# Side-chain replacements in an antibody Fv against a *Tissierella pigra* DnaA N-terminal domain-containing protein

A surface that mixes hydrophobic and charged side chains poses a double problem: a binder must cover the nonpolar groups without stranding nearby charges. The largely helical site on this DnaA N-terminal domain-containing protein is such a surface, with leucine, valine and aromatic residues set among lysines and carboxylates. Nothing here has been tested at the bench; all structures and binding effects are computed.

Target: MDNKKQEIISLLDTMDNNTLEWLLYLIKLRHKSGDNINYSMNPDVKEIWDKACKLMEVELTEVSYNTWIKGIVPIEIAESNFKLGIVNQFNKEIIERRYIKLIEDALFYVTDINFDVEFIV

Starting Fv: VH: QVQLQQSGPELVRPGVSVKISCKGSGYDFTYYDMHWVKQSHAKSLEWIGVFRPFKDDTNYNQKFKGRATMTVDKSSSTAYMELARLTSEDSAIYYCARSAAVSIPFAGMDYWGQGTSVTVSS VL: DIVLTQSPASLAVSLGQRATISCRASESLSFRGRNLLNWFQQKPGQPPKLLISAASTLQSGVPARFIGSGSGTDFSLNIHPVEEDDTAMYFCQQSRTLPWTFGGGTKLEIK

A model of the two together, with the target as the first chain:
Amino acid sequence: MDNKKQEIISLLDTMDNNTLEWLLYLIKLRHKSGDNINYSMNPDVKEIWDKACKLMEVELTEVSYNTWIKGIVPIEIAESNFKLGIVNQFNKEIIERRYIKLIEDALFYVTDINFDVEFIV
Amino acid sequence: QVQLQQSGPELVRPGVSVKISCKGSGYDFTYYDMHWVKQSHAKSLEWIGVFRPFKDDTNYNQKFKGRATMTVDKSSSTAYMELARLTSEDSAIYYCARSAAVSIPFAGMDYWGQGTSVTVSS
Amino acid sequence: DIVLTQSPASLAVSLGQRATISCRASESLSFRGRNLLNWFQQKPGQPPKLLISAASTLQSGVPARFIGSGSGTDFSLNIHPVEEDDTAMYFCQQSRTLPWTFGGGTKLEIK
């Protein structure tokens, strides 16, 4: 039994029932999320996004790419939902209005999957 | 200037193969898909398939699958299409054509080669 | 495979008048708010030339008298005013679904 397991067990003995119920809920939620095929392939999220970015960089001016696309962070894929992190609400609004089609087209080209893109601030 | 330059006419006997080349210049070859299209006498246009250099993959029209083989040489920006077991029905003009891959993957074929005439004589 | 039916097969139009070519698809060509139907012009001894992409997007260097319209399954190419240089074959082509397919073509002649 590794040291992390022993530490968890000893901490559980110090917790009240409400805290244990909350932790059980979080563990069940994490387990359910881990059953998604795309979730279990997390390294592929970065690889897919990097390929899509190469395609978008060719299409855009250097200024536009660096301003709007380069700073986007790939977070995760869940089925056909692709989560992308954006630095602030202002950038999200511009990207949704002006670049959403380009992002979707690039992702479709790379994966042959028609993704719904979700932007997270 | 974007240009697609195809290899010259072919006169061949039935049962042999032909390999047609298509050299792209004036653009970044890796970021555009290369299509092959057959035009039999005067009118009928048929899509043979596509090679996507960025993904290094192909898709063939089922009608040509098993007889057509598409390849590329990225270092020379040249696409090839080989058609095997030729019959007189394969006598046609064969075109290469590129399509934009980056912003609208289903955009039209915007530049075409000059065509390669293939004549299969019995 | 998606079948594209062009009409008419042949069309003769007086100089300066309107030419209208129809293309009907056996299935919708709609994809994410775009209609993936293209129009080509082909003159004798030349490869096809792309005129219009995505049903209505005019290609660079193509005169504004070429107008593409339609959606879903019904599309048209309008040429107005028709000029002498417009004598050619015209093809519609869909890029919605592999294999890509072409219409049977329409021959346009100037009277």

Numbering is sequential along each chain. Antibody residues are marked VH or VL, and unmarked residues belong to the target.

Initially, VH surrounds Leu55 and Tyr109, while VL covers Phe108 and pairs arginines with Glu104 and Asp105. Each design is built on, and compared with, the current lead, beginning with this Fv.

## Design 1: VH p.Tyr31Val + p.Ala101Pro + p.Ser103Gly + VL p.Arg34Tyr

This design is a better predicted binder and becomes the current lead. In CDR-H1, VH Val31 keeps the tyrosine's contact with Val58 but exchanges Leu55 for Lys54. In CDR-H3, VH Pro101 reaches Leu55 as well as Tyr109, while VH Gly103 gives up most of the serine's contact with Glu59. In CDR-L1, position 34 trades a salt bridge with Asp105 for packing against Lys101. Better nonpolar fit may contribute, although no replacement can be credited individually.

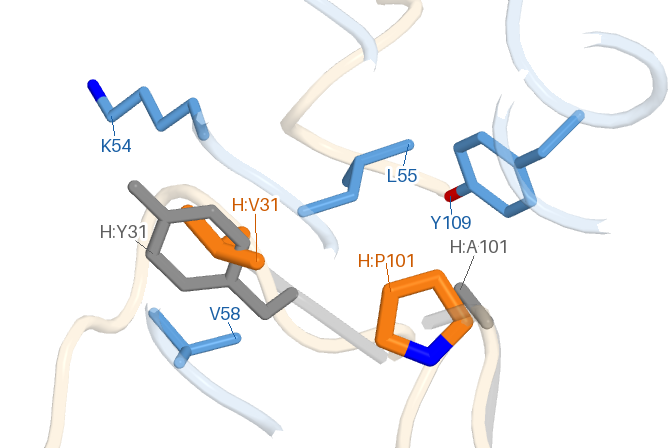
VH p.Tyr31Val and p.Ala101Pro beside Lys54, Leu55, Val58 and Tyr109, with old side chains gray, new ones orange and target residues blue. Dashes in these pictures mark polar contacts in a single prediction; only those that persist from model to model count as bonds in the text.

## Design 2: VH p.Arg52Tyr + p.Lys55Arg + p.Pro101Leu + VL p.Tyr34Leu

Predicted affinity decreases sharply, and the complex cannot be modelled reliably. In the current lead, all three VH positions touch Tyr109, VH Lys55 also pairs with Asp112, and VL Tyr34 rests on Lys101. Bulkier groups might crowd Tyr109, but the new contacts are unknown.

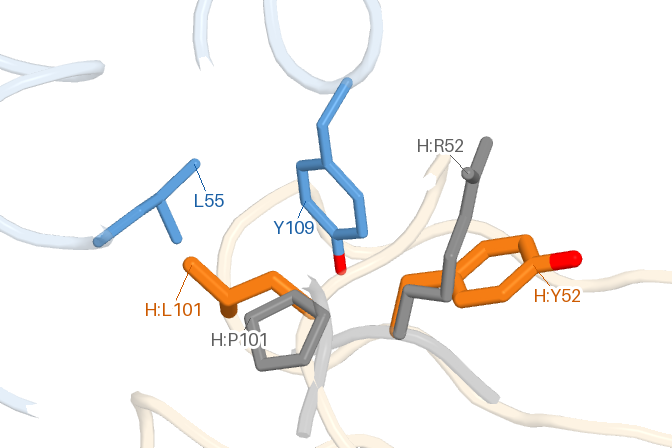
VH p.Pro101Leu and p.Arg52Tyr near Leu55 and Tyr109, with the variant superposed on the earlier pose.

## Design 3: VH p.Ala100Asp + p.Phe106Tyr + VL p.Arg32Met + p.Tyr34Trp

The combination underperforms badly in silico. VH Asp100 puts a carboxylate near Glu59, where alanine was neutral. Unlike the arginine, VL Met32 neither pairs with Asp105, hydrogen-bonds to Asn114 nor covers Phe108, though it packs against Glu104 and Asn114. VL Trp34 only grazes Lys101, and VH Tyr106 loses a marginal contact with Asp105. Poorer charge matching is a plausible cause.

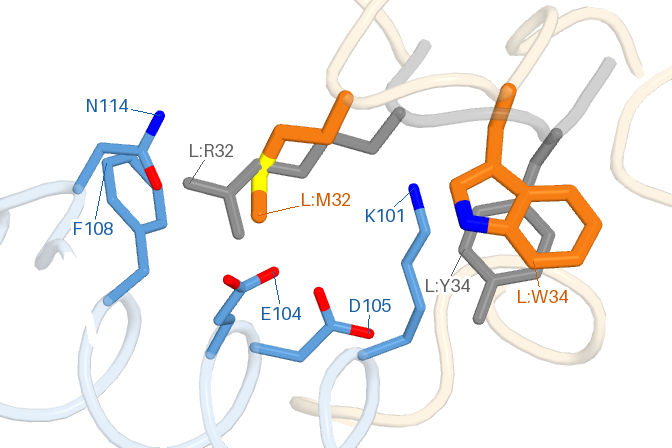
VL p.Arg32Met and p.Tyr34Trp with Lys101, Glu104, Asp105, Phe108 and Asn114.

## Design 4: VH p.Ile104Ser + VL p.Leu98Thr

These replacements are expected to help, and both pass into the current lead. VH Ser104, like the isoleucine, merely brushes Glu59, and neither residue at VL 98 holds a contact. Elsewhere, VH Asp28 gains a salt bridge with Lys54, so the benefit may be indirect.

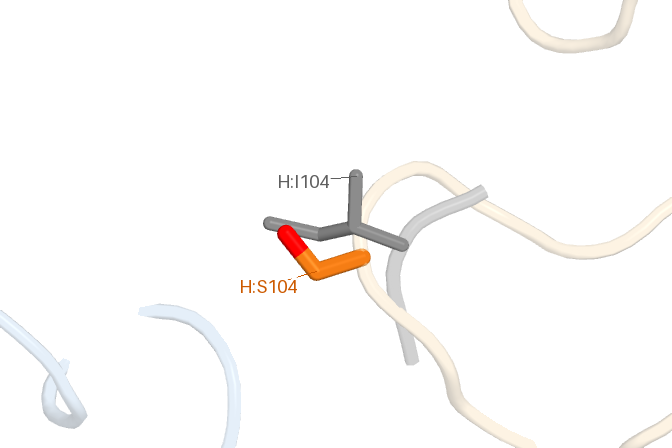
VH p.Ile104Ser, with no target residue close enough to draw.

## Design 5: VH p.Tyr32Asn + VL p.Gly33Arg

The result is a poorer predicted binder. VL Arg33 forms a salt bridge with Glu104 where glycine made no lasting contact, but also lies against the like-charged Lys101. VL Arg32 gains packing on Glu104 while losing Phe108 and its backbone hydrogen bond to Lys101. VH Asn32 drops a faint contact with Val58, and the VH Asp28 salt bridge disappears. The new ion pair seems not to repay these disturbances.

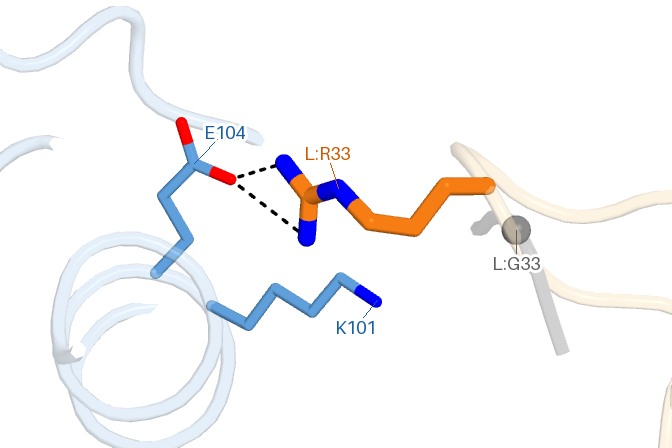
VL p.Gly33Arg with Lys101 and Glu104.

## Design 6: VH p.Pro105Ser

Predicted affinity increases, making this the current lead. At this stage, neither proline nor serine engages the target steadily. VL Arg32 gains packing against Asn114, while VH Phe106 leaves Asp105. Removing proline's backbone constraint may let CDR-H3 settle differently, but the contacts offer no clear explanation.

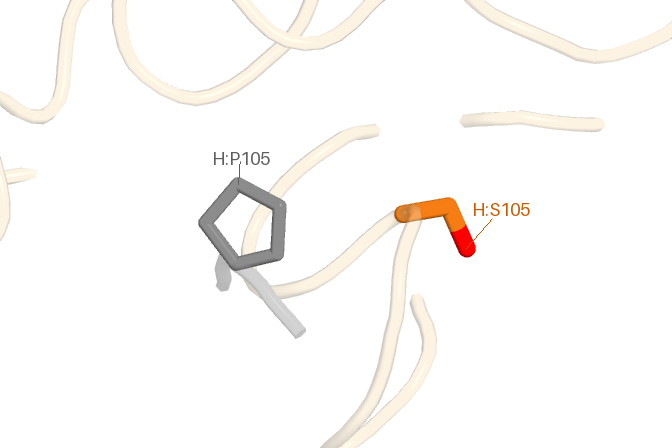
VH p.Pro105Ser, with the old binder superposed on the new pose and no target residue close enough to draw.

## Design 7: VH p.Asp33Ser + p.Phe54Leu

This pair is expected to hurt considerably. VH Asp33 hydrogen-bonds to and packs against Tyr109, which serine hardly reaches. In CDR-H2, VH Leu54 retains Lys51, Leu55 and Tyr109 but misses the phenylalanine's contact with Lys54. VH Lys55 also stops packing on Tyr109, and VH Asp28 releases Lys54. The smaller side chains probably enclose this patch less well.

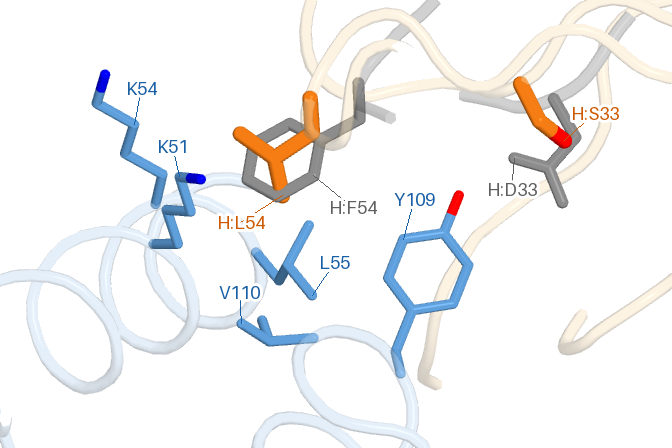
VH p.Phe54Leu and p.Asp33Ser with Lys51, Lys54, Leu55 and Tyr109.

## Design 8: VH p.Asp28Tyr + p.Tyr32Leu + p.Phe54Arg + VL p.Phe31Val

A far poorer predicted binder emerges, in a different pose. VH Arg54 abandons the phenylalanine's patch around Leu55 to pair with Asp105. VH Tyr28 lies on Phe108 rather than pairing with Lys54, VH Leu32 meets Tyr109 instead of skimming Val58, and VL Val31 loses Phe108. Removing aromatic anchors from both chains may be what dislodges the Fv.

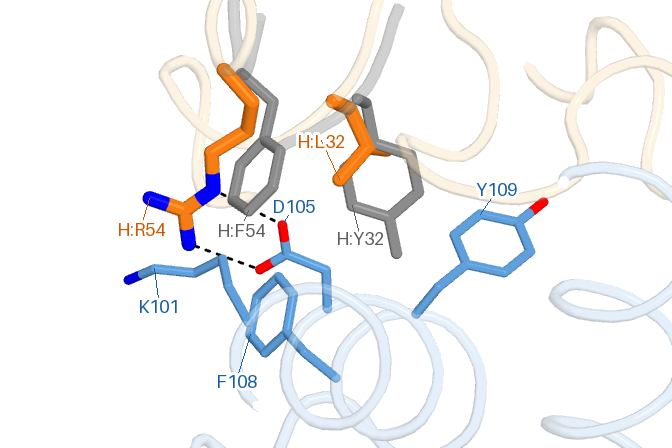
VH p.Phe54Arg and p.Tyr32Leu with Asp105, Phe108 and Tyr109, the old binder superposed on the new pose.

## Design 9: VH p.Val31Leu + p.Asp33Ile + p.Phe54Leu + p.Ser104Asp

Predicted affinity decreases steeply. VH Leu31 adds contact with Leu55, but VH Ile33 packs on Tyr109 without the aspartate's hydrogen bond, and VH Leu54 loses Lys51 and Lys54. VH Asp104 preserves the backbone hydrogen bond that serine now makes to Glu59, while the VH Asp28 salt bridge breaks. Extra aliphatic surface apparently cannot offset these losses.

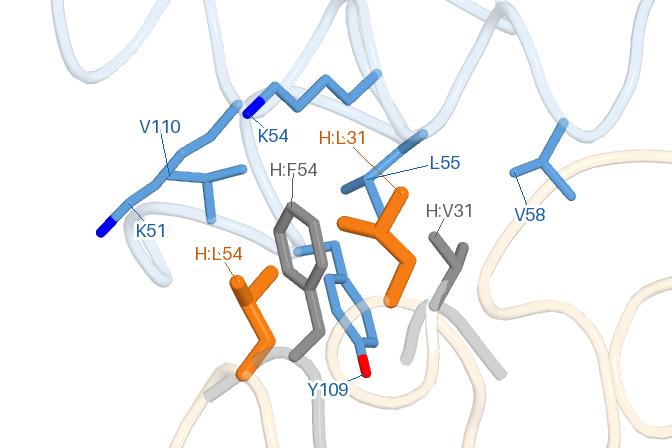
VH p.Phe54Leu and p.Val31Leu with Lys54, Leu55, Val58 and Tyr109.

## Design 10: VL p.Arg32Lys

Lysine underperforms arginine in silico. It keeps the Asp105 salt bridge and the contacts with Phe108 and Asn114, and even avoids arginine's like-charge approach to Lys101. However, the hydrogen bond to the Glu104 backbone is gone. This isolated replacement suggests that guanidinium's additional donors matter beyond its charge.

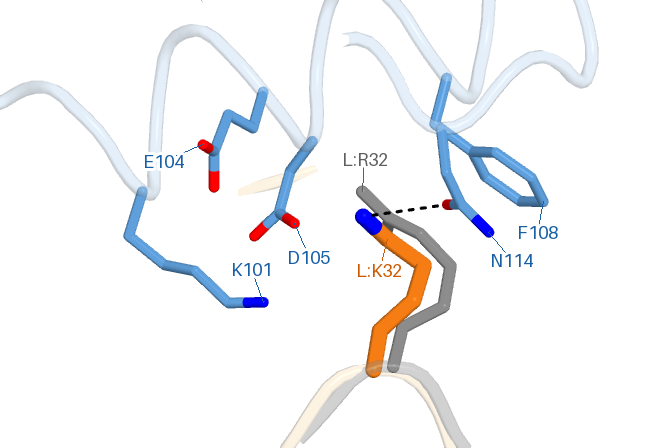
VL p.Arg32Lys with Lys101, Glu104, Asp105, Phe108 and Asn114.

## Design 11: VH p.Tyr32Glu + VL p.Tyr34His

Together these are expected to hurt substantially. VL Tyr34 now packs on Lys101 and Asp105 and hydrogen-bonds to the latter; histidine does likewise. VH Glu32 remains as marginal to Val58 as tyrosine. A backbone hydrogen bond to Lys101 passes from VL Arg32 to VL Gly33, but such small shifts leave the large penalty unexplained.

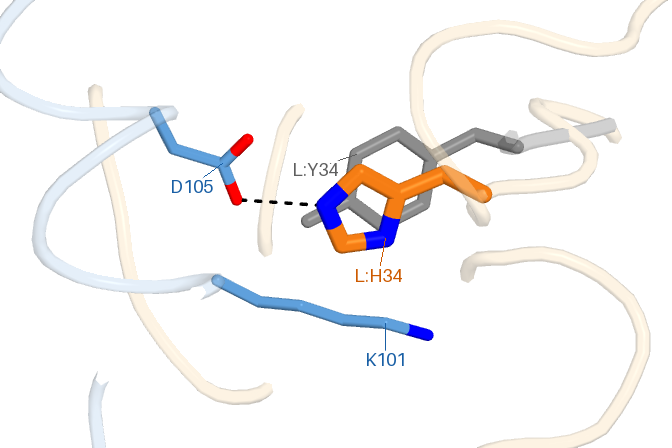
VL p.Tyr34His with Lys101 and Asp105.

## Design 12: VH p.Arg52Lys + VL p.Tyr34Arg

This design is a poorer predicted binder. VH Lys52 packs against Tyr109 as arginine did. VL Arg34 restores the original Asp105 salt bridge but surrenders tyrosine's packing, while VL Arg32 loses Phe108 and its backbone hydrogen bond to Lys101. The cost may therefore lie in CDR-L1.

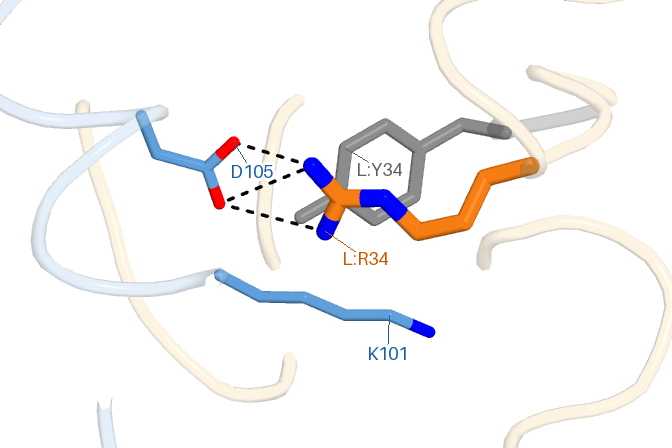
VL p.Tyr34Arg with Lys101 and Asp105.

## Design 13: VH p.Asp33Met + p.Phe54Leu + p.Lys55Val + VL p.Arg32Ile

The variant underperforms severely in silico and yields no dependable binding geometry. Its nonpolar side chains cannot reproduce the side-chain hydrogen bonds to Tyr109 or the salt bridges with Asp105 and Asp112, and the ring covering Leu55 is removed. Losing anchors across the site is the likely reason.

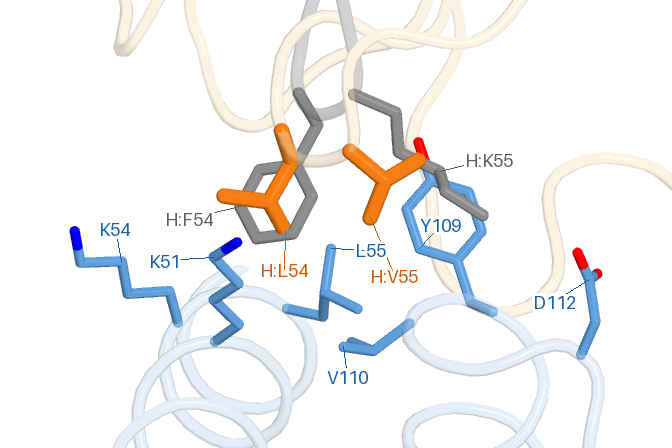
VH p.Phe54Leu and p.Lys55Val near Lys54, Leu55, Tyr109 and Asp112.

## Design 14: VH p.Phe54Val + p.Lys55Tyr + p.Pro101Ala + VL p.Tyr34Thr

Predicted affinity decreases markedly, and the pose shifts. VH Val54 retains only Lys54, and VH Ala101 keeps Tyr109 but not Leu55. VH Tyr55 packs broadly and hydrogen-bonds to the Lys51 backbone, forfeiting lysine's bonds to Tyr109 and Asp112. VL Thr34 disengages. A new salt bridge between VH Asp57 and Lys51 appears insufficient to compensate for uncovering Leu55 and the other losses.

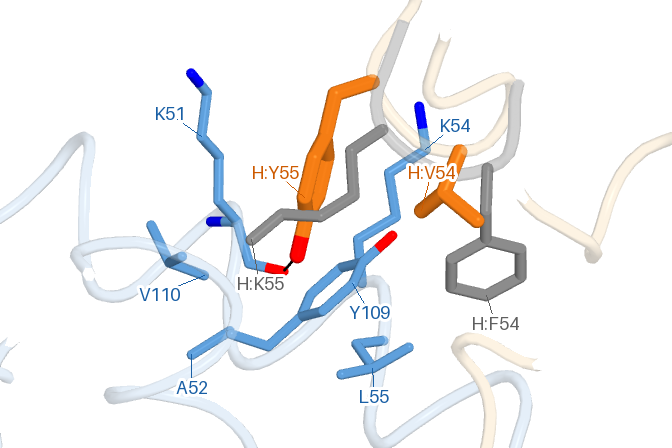
VH p.Lys55Tyr and p.Phe54Val with Lys51, Lys54, Leu55 and Tyr109, the old binder superposed on the new pose.

## Design 15: VH p.Ala107Gly + VL p.Tyr34Arg

The pair is expected to hurt. Neither residue at VH 107 has a persistent contact. VL Arg34 again exchanges tyrosine's packing for an Asp105 salt bridge, and VL Arg32 again loses its backbone hydrogen bond to Lys101. Read alongside designs 1 and 12, this points toward tyrosine, although position 34 is never varied alone.

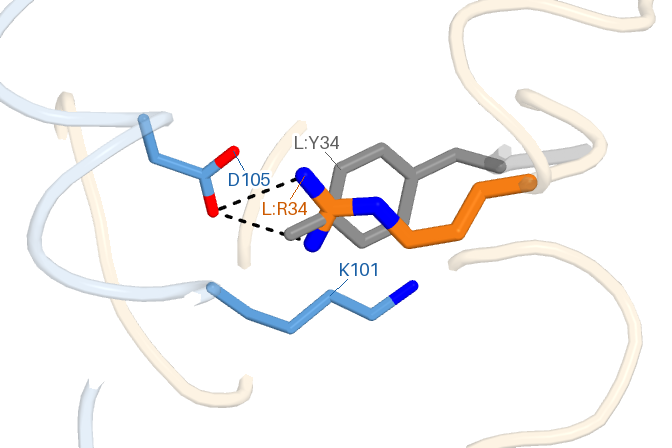
VL p.Tyr34Arg shown against Lys101 and Asp105.

## What the target asks of a binder

Design 6 is the best overall, a far better predicted binder than the starting Fv, with a confidently modelled interface. It carries VH p.Tyr31Val + p.Ala101Pro + p.Ser103Gly + p.Ile104Ser + p.Pro105Ser + VL p.Arg34Tyr + p.Leu98Thr.

Final Fv: VH: QVQLQQSGPELVRPGVSVKISCKGSGYDFTVYDMHWVKQSHAKSLEWIGVFRPFKDDTNYNQKFKGRATMTVDKSSSTAYMELARLTSEDSAIYYCARSAPVGSSFAGMDYWGQGTSVTVSS VL: DIVLTQSPASLAVSLGQRATISCRASESLSFRGYNLLNWFQQKPGQPPKLLISAASTLQSGVPARFIGSGSGTDFSLNIHPVEEDDTAMYFCQQSRTTPWTFGGGTKLEIK

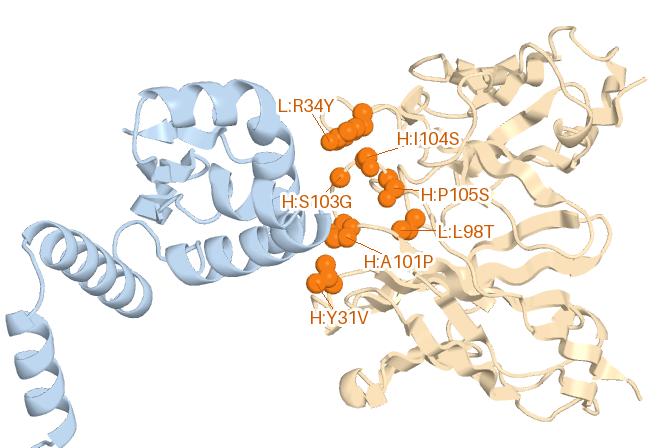
The final complex, with the target pale blue, the binder pale orange and side chains that differ from the start as orange spheres.

The predictions favor close nonpolar cover over Leu55, Val58 and Tyr109, from an aromatic ring at VH 54 and compact VH Val31, Pro101 and Val102. Around it, they favor matched polar groups: VH Asp33 for Tyr109, VH Lys55 for the Tyr109 backbone and Asp112, and VH Asp28 for Lys54. Serines suit VH 104 and 105, perhaps indirectly. On the other flank, the preferred arrangement has VL Phe31 on Phe108, VL Arg32 linking Glu104, Asp105 and Asn114, and VL Tyr34 against Lys101 and Asp105.

The predictions disfavor shrinking VH Phe54, making the polar anchors hydrophobic, and adding charge beside Glu59 or Lys101 of the same sign, though these lessons come from combined replacements. Only the preferences for VH Ser105 over proline and VL Arg32 over lysine rest on single changes.